# Side-chain recognition of DNA polymerase V by an antibody Fv

Target, DNA polymerase V from Enterobacteriaceae: MPRYDDKITAFHKSVTREPSGRKVVRTRDFVRNLAELNHHLSLAEANRWVRTYARTYRDASTSEGEDRIWFQFNPNGGI

Starting heavy chain (HC) and light chain (LC) variable domains, each numbered sequentially: VH: EVQLVESGGGLVQPGGSLRLSCAASGFPLPLVEMHWVRQAPGQGLEWVAYINPVTFWESYADSVKGRFTISADTSKNTAYLQMNSLRAEDTAVYYCARSELDEDDEDRDTRLDYWGQGTLVTVSS VL: DIQMTQSPSSLSASVGDRVTITCRASQSYKNDLAWYQQKPGKAPKLLIYSASTLQSGVPSRFSGSRSGTDFTLTISSLQPEDFATYYCQQGRDDSPRLTFGQGTKVEIK

Predicted complex (target, then binder):
């Protein structure tokens, strides 16, 4: 469905990289990119989507709140 | 109706290459994670590869790492297995299988709830 | 990697028998273990997931249980359609890697 294509597009647009090459998504950036594609999710709704579908990412936030920092976790040392 | 259909199997010489396809219907790929599992003639099941079609993160069995590449094209609702530097021991029926992702499933276990019919790959001189 | 030791490798049984098949994992994890049935020439079919949860459409004569690192598949009263090969499969929360047991062939006695 077009709906999933938009959310995947917004998610990938939100990816940034640390100097190490590690991929990072911040929830507020994902919500902003979703809204640009007419998907108006709360921070909580965006976080649930990430937890469910972008399952290789882990919440590594060091502060409270719903604006989370998601890192792509790689237990095997690959990409 | 959920369906997975593998194709692309056949006879290939050692050192050759082959690309398998896994066409999915009845669900969009982003709702699942995809696996390849193989079974050599008369043998048990061996896990081969994994991809998350949302993040495109991949994982491989040690026996195929560096030679096989899993990929997914969500616009075609299809997963692939590119097999290079094939060896006789790669001879097997190759299955694709899905593990459904459910927002209501708090346990987040892995279960391969639908499998394709399999495609035979024979690596022989 | 986790090693799965499945036993027995084969067994002979009659219709109506109670059958048990065991998988032992090298490490203790949560209930992230599945059981599959495979008939000749067919793809595997999911029976049990999360150690003891019955997949939709699977007859209630199939059950799964766990004690520590030992997982058991039980068929309470074997039926003609249950003669097949059974596999356990371990998954993990921290890795997408899967490990299958060696299989147990259930044959007509």
């Amino acid at each position: 469905m077009p709906r999933y294509d938009d959310k995947i597009t917004a998610f990938h647009k939100s990816v940034t990289r640390e100097p190490s090459g590690r991929k990072v998504v911040r929830t507020r950036d994902f919500v902003r990119n979703l809204a640009e594609l007419n998907h108006h999710l709360s921070l909580a709704e965006a976080n649930r989507w990430v937890r469910t579908y972008a399952r290789t990412y882990r919440d590594a936030s060091t502060s409270e709140g719903e604006d989370r920092i998601w890192f792509q976790f790689n237990p095997n040392g690959g990409i | 109706e959920v369906q997975l259909v593998e194709s692309g199997g056949g006879l290939v010489q050692p050192g050759g290459s082959l690309r398998l396809s896994c066409a999915a219907s009845g669900f969009p790929l982003p709702l699942v994670e995809m696996h390849w599992v193989r079974q050599a003639p008369g043998q048990g099941l061996e896990w081969v590869a994994y991809i998350n079609p949302v993040t495109f993160w991949e994982s491989y069995a040690d026996s195929v790492k560096g030679r096989f590449t899993i990929s997914a094209d969500t616009s075609k609702n299809t997963a692939y297995l590119q097999m290079n530097s094939l060896r006789a021991e790669d001879t097997a029926v190759y299955y694709c299988a899905r593990s459904e992702l459910d927002e209501d499933d708090e346990d987040r276990d892995t279960r391969l709830d639908y499998w394709g019919q399999g495609t035979l790959v024979t690596v022989s001189s | 990697d986790i090693q799965m030791t499945q036993s027995p490798s084969s067994l002979s049984a009659s219709v109506g028998d109670r059958v048990t098949i065991t998988c032992r994992a090298s490490q203790s994890y949560k209930n992230d273990l599945a059981w599959y049935q495979q008939k000749p020439g067919k793809a595997p079919k999911l029976l049990i997931y999360s150690a003891s949860t019955l997949q939709s459409g699977v007859p209630s004569r199939f059950s799964g249980s766990r004690s520590g690192t030992d997982f058991t598949l039980t068929i309470s009263s074997l039926q003609p359609e249950d003669f097949a090969t059974y596999y356990c499969q371990q998954g993990r929360d921290d890795s997408p890697r899967l490990t299958f047991g060696q299989g147990t062939k259930v044959e007509i006695k």

All structures and outcomes described here come from computation, and none has been measured by experiment.

Design 1. Basically, HC Y50T/T55H pushes predicted binding sharply downward. In the starting design, HC T55 of CDR-H2 lies against target A54 and Y57 and hydrogen-bonds to target T56, which HC Y50 only grazes. The variant cannot be placed reliably on the target. Histidine may be too bulky for the threonine's niche, but removing the HC Y50 ring could also contribute. The starting design remains the incumbent.

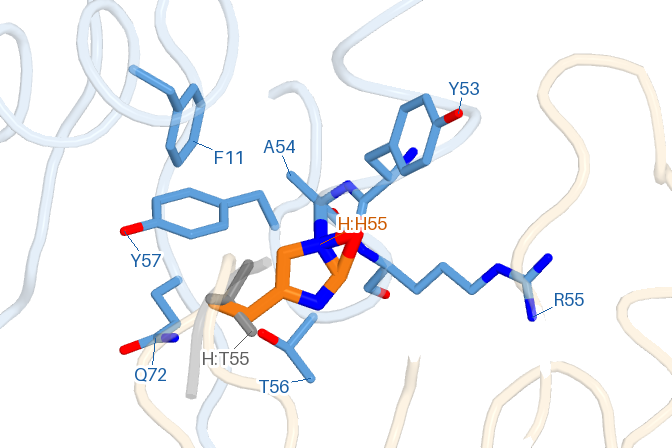
HC T55H is shown with the old side chain in gray, the new one in orange, and target residues, including A54, T56 and Y57, in blue. The close-ups each come from a single predicted structure, whose polar contacts are dashed; the description keeps to bonds found in a majority of the models.

Design 2. If you make HC P30V/LC D94E in this binder, predicted binding goes down. HC P30 in CDR-H1 rests against target Y4 and I8, while LC D94 in CDR-L3 brushes target R58 and P75. No dependable pose emerges for the variant. Valine keeps the nonpolar character of proline but releases its constraint on the backbone, a possible cost that cannot be separated from that of the longer LC acid.

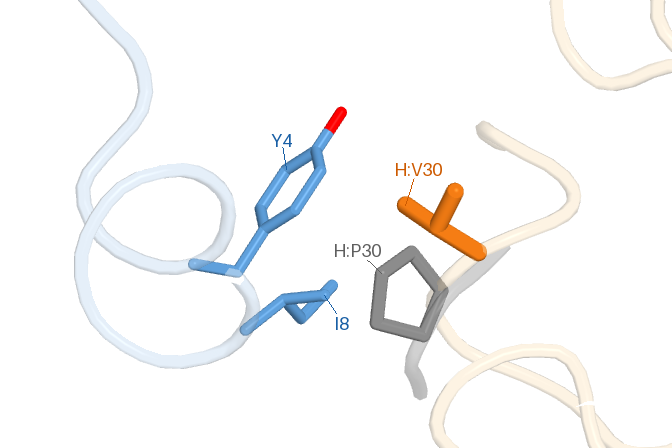
HC P30V is shown beside target Y4 and I8.

Design 3. With HC P28D/V54P, this binder is predicted to grip the target far worse. In the incumbent, HC P28 contacts target Y4, and HC V54 nestles against target W49, Y53 and A54 while its backbone hydrogen-bonds to target H12. The new contacts are uncertain. Proline removes a backbone NH and may distort CDR-H2, while aspartate puts a charge at a nonpolar contact, so either swap could be responsible.

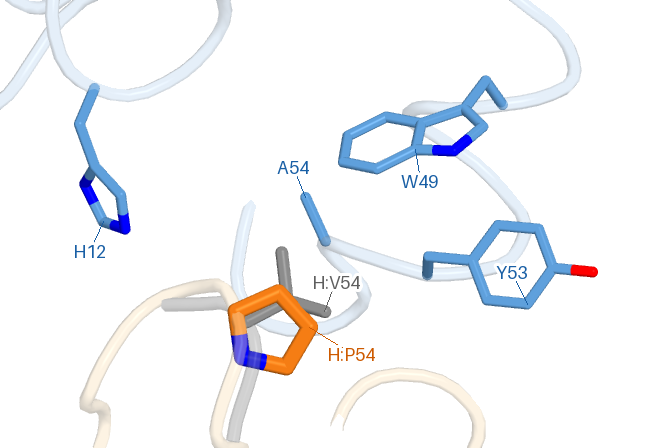
HC V54P is laid onto the incumbent's pose among target H12, W49, Y53 and A54.

Design 4. With HC L31Q/D102E, the modelled binder appears to bind much less tightly. HC L31 in CDR-H1 meets two target tyrosines, Y4 and Y53, whereas HC D102 in CDR-H3 hardly reaches target T52. A polar amide may suit this aromatic surface less well than leucine does. With two swaps and no trustworthy pose, that reading stays tentative.

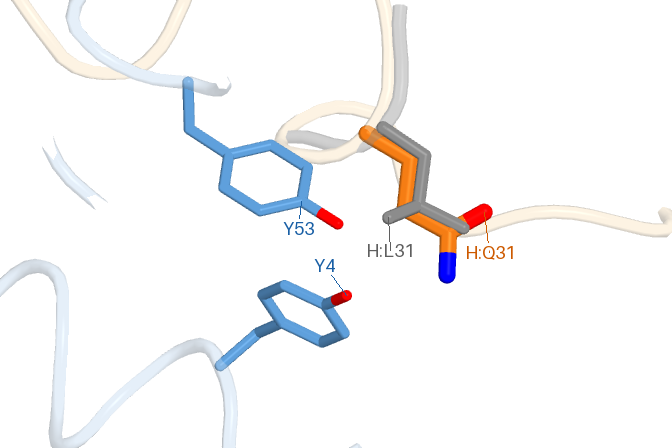
HC L31Q is overlaid on the incumbent's pose beside target Y4 and Y53.

Design 5. Basically, HC E33K drives computed binding steeply downward. HC E33 in CDR-H1 forms a salt bridge with target R55, and the lysine variant finds no convincing placement. The likely cause is charge reversal, which removes an attraction and sets a positive side chain opposite the arginine.

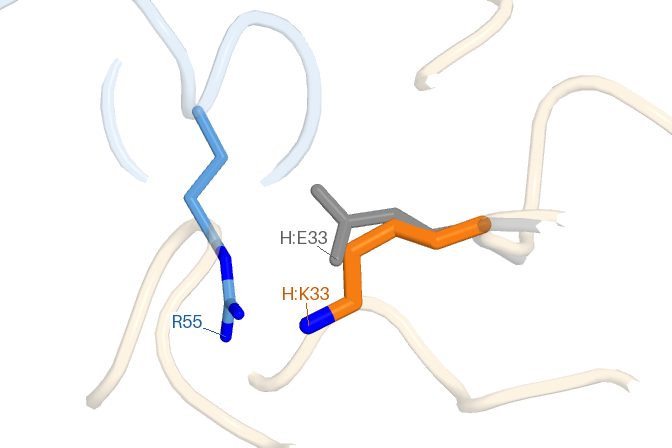
HC E33K is laid onto the incumbent's pose next to target R55.

Design 6. If you make HC T55I, expected binding goes down a long way. Isoleucine shares the branched shape of threonine, but it is larger and lacks a hydroxyl for hydrogen bonding to target T56. The model gives no reliable complex. Loss of that bond and crowding against target A54 and Y57 are both plausible explanations.

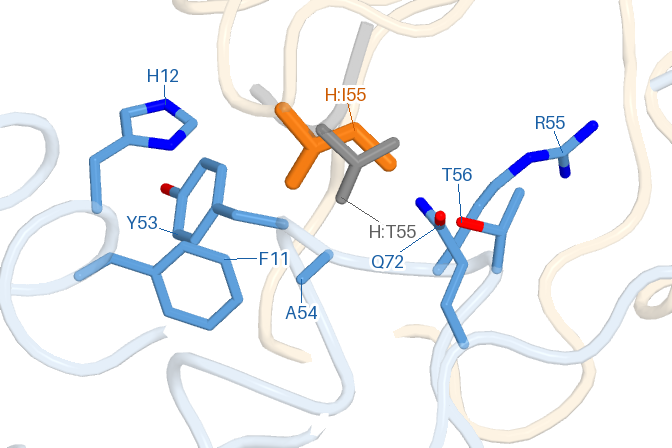
HC T55I is shown with target F11, A54, T56 and Q72.

Design 7. With HC T55V, the binder's predicted grip is far worse. Valine is nearly the size of threonine, with a methyl in place of the hydroxyl, yet it too leaves the pose unresolved. Bulk alone is therefore an unlikely explanation for the losses at this position. The comparison points to the hydroxyl and the hydrogen bond with target T56.

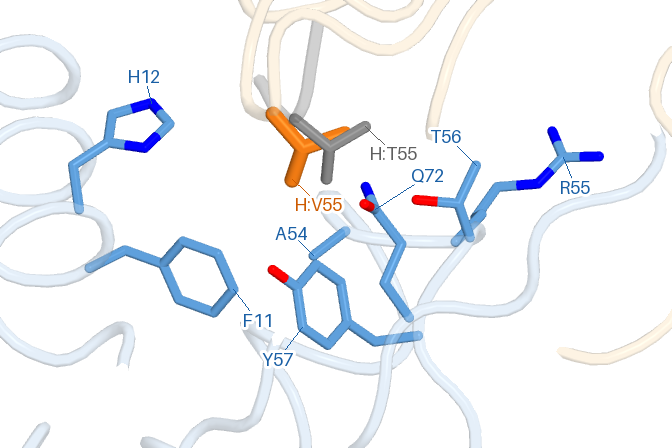
HC T55V is shown among target A54, T56, Y57 and Q72.

Design 8. With HC P30Y, the binder appears in the calculation to bind less tightly. A large phenol replaces the compact ring that meets target Y4 and I8, and its own contacts cannot be assigned with confidence. Together with the valine in design 2, this suggests that nonpolar surface is not enough here, and that the shape or rigidity of proline matters.

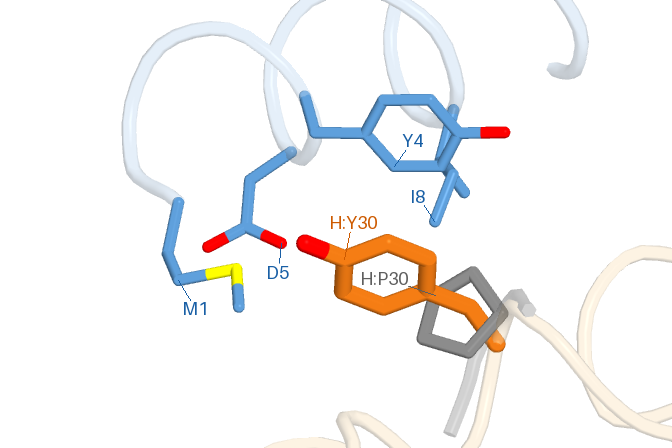
HC P30Y is shown near target M1, Y4, D5 and I8.

Design 9. Basically, HC N52F/T55Q sends predicted binding far downward. Both original CDR-H2 residues make hydrogen bonds, HC N52 to the backbone of target Y53 and HC T55 to target T56. The phenylalanine side chain cannot replace such a bond, and glutamine holds its polar group farther out than threonine. Either mismatch could matter, but there is no credible pose to inspect.

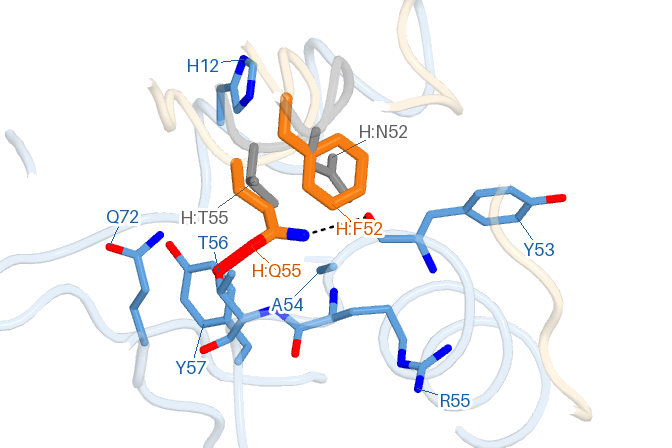
HC N52F/T55Q is shown with target Y53, A54, T56 and Y57.

Design 10. If you make HC L31P/LC S95T, predicted binding goes up. HC P31 keeps the leucine's contact with target Y53, though not with Y4, and LC T95 reaches target P75, where serine had no lasting contact. Elsewhere, HC T110 gains a hydrogen bond to target R55, while packing is lost between HC P30 and target Y4 and between HC R108 and target R55. Proline may steady CDR-H1 and the added methyl may improve the CDR-L3 fit, but neither is tested alone. Both swaps pass into the new incumbent.

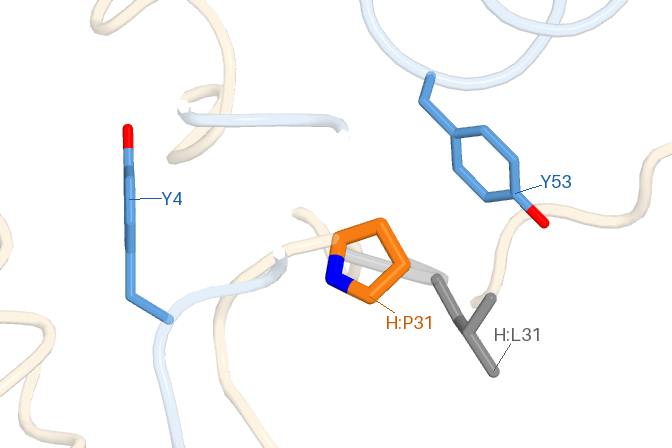
HC L31P is shown beside target Y4 and Y53.

Design 11. With LC Y29F/P96F, this binder is computed to grip the target better. LC position 29 in CDR-L1 makes no persistent contact with either ring. In CDR-L3, LC P96 only skims target R55, whereas phenylalanine lies against both target R55 and T56. Two contacts lapse, HC W57 with target N74 and LC T95 with target P75. The larger ring plausibly fills unused space, although the pair does not isolate its effect. Both swaps are carried forward.

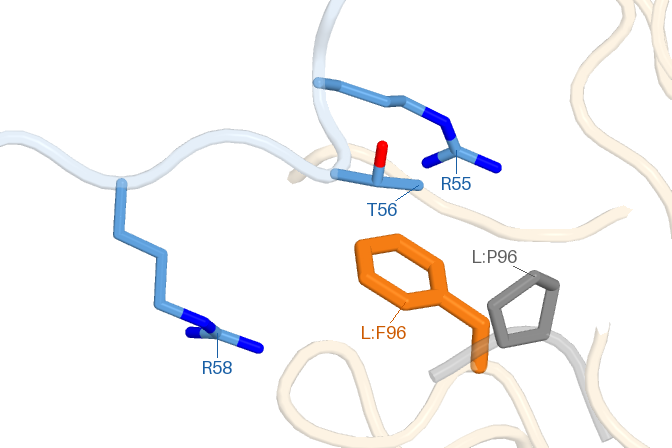
LC P96F is shown with target R55, T56 and R58.

Design 12. With HC R108G, the modelled binder appears to bind just as tightly. This CDR-H3 residue hydrogen-bonds to target R55 through its backbone, and glycine preserves the bond, so the arginine side chain seems to add little on balance. A backbone hydrogen bond from LC D94 to target R58 disappears without evident net cost. The incumbent keeps its arginine.

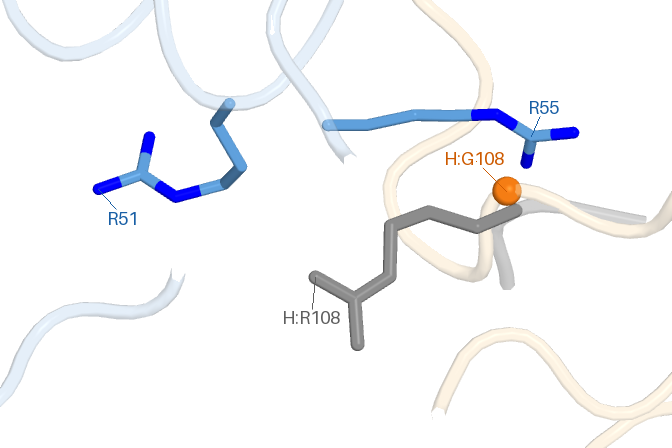
HC R108G is shown near target R51 and R55.

Design 13. Basically, HC N52V/T55I pushes expected binding strongly downward. In the incumbent, HC N52 leans on target T56 and HC T55 hydrogen-bonds to it. Making both nonpolar leaves no well-defined complex. Because HC T55I was already very costly alone, the result says little about valine at HC position 52.

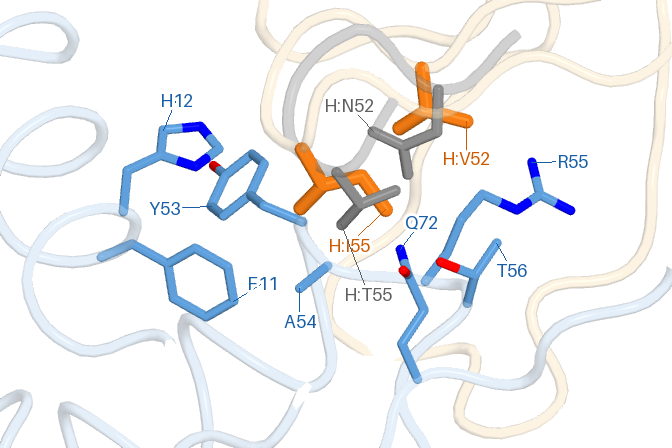
HC N52V/T55I is shown among target Y53, A54, T56 and Q72.

Design 14. If you make HC N52K/E58L, computed binding drops steeply. HC N52 sits against target T56, while HC E58, also in CDR-H2, has no regular partner on the target. Together the swaps add a positive charge and remove a negative one, which may be unwelcome at a site bearing target R55 and R58. Lysine may also be too long, but the pose is too uncertain to tell.

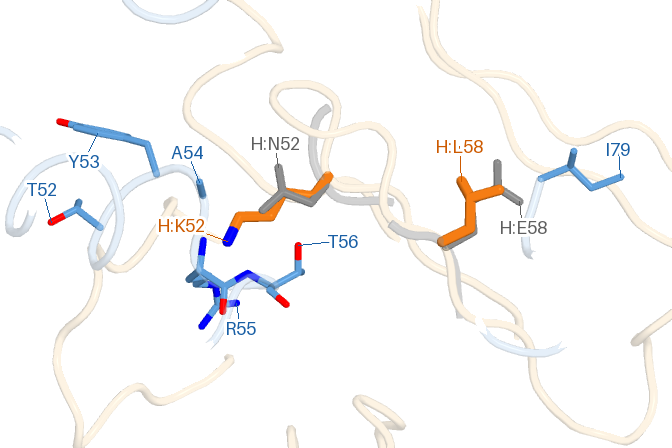
HC N52K/E58L is laid onto the incumbent's pose with target Y53, R55, T56 and I79.

Design 15. With LC F96T, this binder is predicted to grip the target worse. Threonine gives up the ring's packing against target R55 and T56, retaining only a glancing contact with the latter. HC W57 also trades its contact with target P75 for one with target N74. This single swap supports the inference that the broad face of phenylalanine contributes to the gain in design 11, and LC F96 stays.

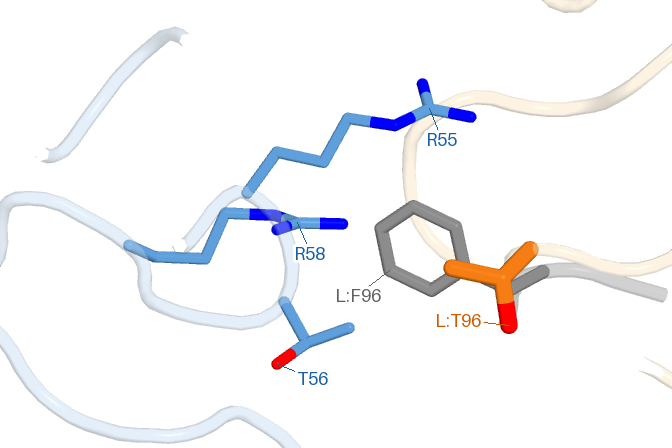
LC F96T is shown with target R55, T56 and R58.

Design 16. With HC P31Y/E33W, the binder appears in the model to bind far less tightly. The proline contacts target Y4 and Y53 in this incumbent; tyrosine adds target I8 and W49, with hydrogen bonds to target W49 and the Y4 backbone. HC W33 still lies against target R55 but cannot form the salt bridge. Among other shifts, LC F96 exchanges target R55 for F73, and HC P30 exchanges target I8 for Y4. As design 5 suggests, losing the charge pair may outweigh the added contacts, though the tyrosine could share the blame.

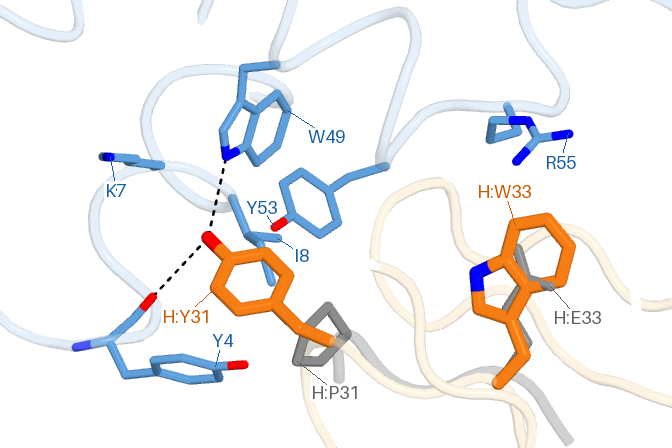
HC P31Y/E33W is shown with target Y4, I8, W49, Y53 and R55.

Design 17. Basically, HC S99N pushes predicted binding upward. Serine and asparagine at this CDR-H3 position both make only marginal contact with target R55, so the local contacts do not explain the gain. In CDR-H2, HC T55 acquires a backbone hydrogen bond to target Q72, and HC N52 stops packing against target T56, which hints at an indirect adjustment of the fit. This design becomes the incumbent.

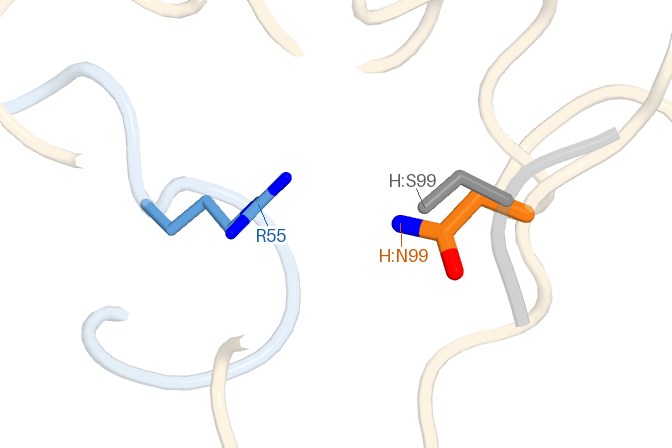
HC S99N is shown beside target R55.

Design 18. If you make HC D104N, predicted binding stays essentially put. Both the acid and the amide lie at the fringe of the interface, scarcely meeting target R48. Unlike the charge of HC E33, this CDR-H3 charge seems too loosely engaged to matter. The swap is not retained.

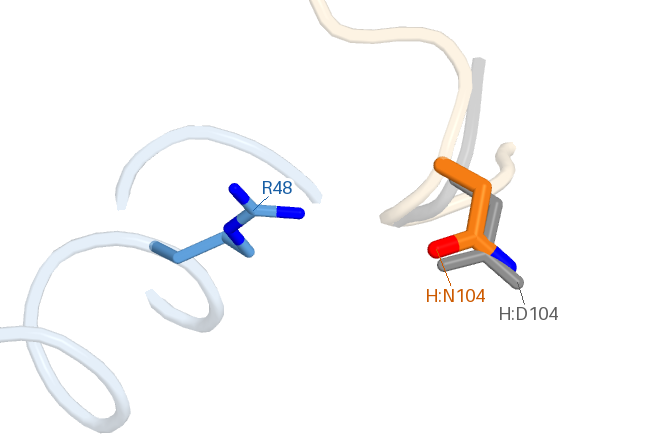
HC D104N is shown beside target R48.

The best overall is design 17, which carries HC L31P/S99N and LC Y29F/S95T/P96F. It is predicted to bind far better than the starting design, and its interface is modelled with confidence.

Final sequence: VH: EVQLVESGGGLVQPGGSLRLSCAASGFPLPPVEMHWVRQAPGQGLEWVAYINPVTFWESYADSVKGRFTISADTSKNTAYLQMNSLRAEDTAVYYCARNELDEDDEDRDTRLDYWGQGTLVTVSS VL: DIQMTQSPSSLSASVGDRVTITCRASQSFKNDLAWYQQKPGKAPKLLIYSASTLQSGVPSRFSGSRSGTDFTLTISSLQPEDFATYYCQQGRDDTFRLTFGQGTKVEIK

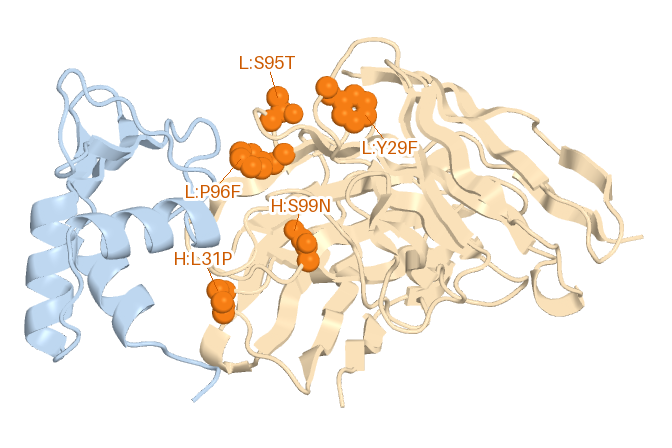
The whole final complex is shown with the target in pale blue, the binder in pale orange, and side chains that differ from the start as orange spheres.

The predictions favor a binder organized around target Y53 to Y57. Target R55 is best served by an acid at HC position 33, a phenyl ring at LC position 96, packing from HC L101, and a backbone hydrogen bond from HC position 108, where the side chain appears dispensable. Target T56 and Q72 call for threonine at HC position 55, small and able to hydrogen-bond. Asparagine at HC position 52 and valine at HC position 54 also look worth keeping, although they are changed only in paired swaps. HC F56, W57 and E103 add contacts whose importance is untested.

Toward target I8 and Y53, the predictions favor compact prolines at HC positions 30 and 31, the latter supported only together with LC T95. Asparagine is preferred to serine at HC position 99, for no clear local reason. The computed results argue against nonpolar replacements for HC T55, positive charge facing target R55, and added bulk that comes at the expense of the HC E33 salt bridge.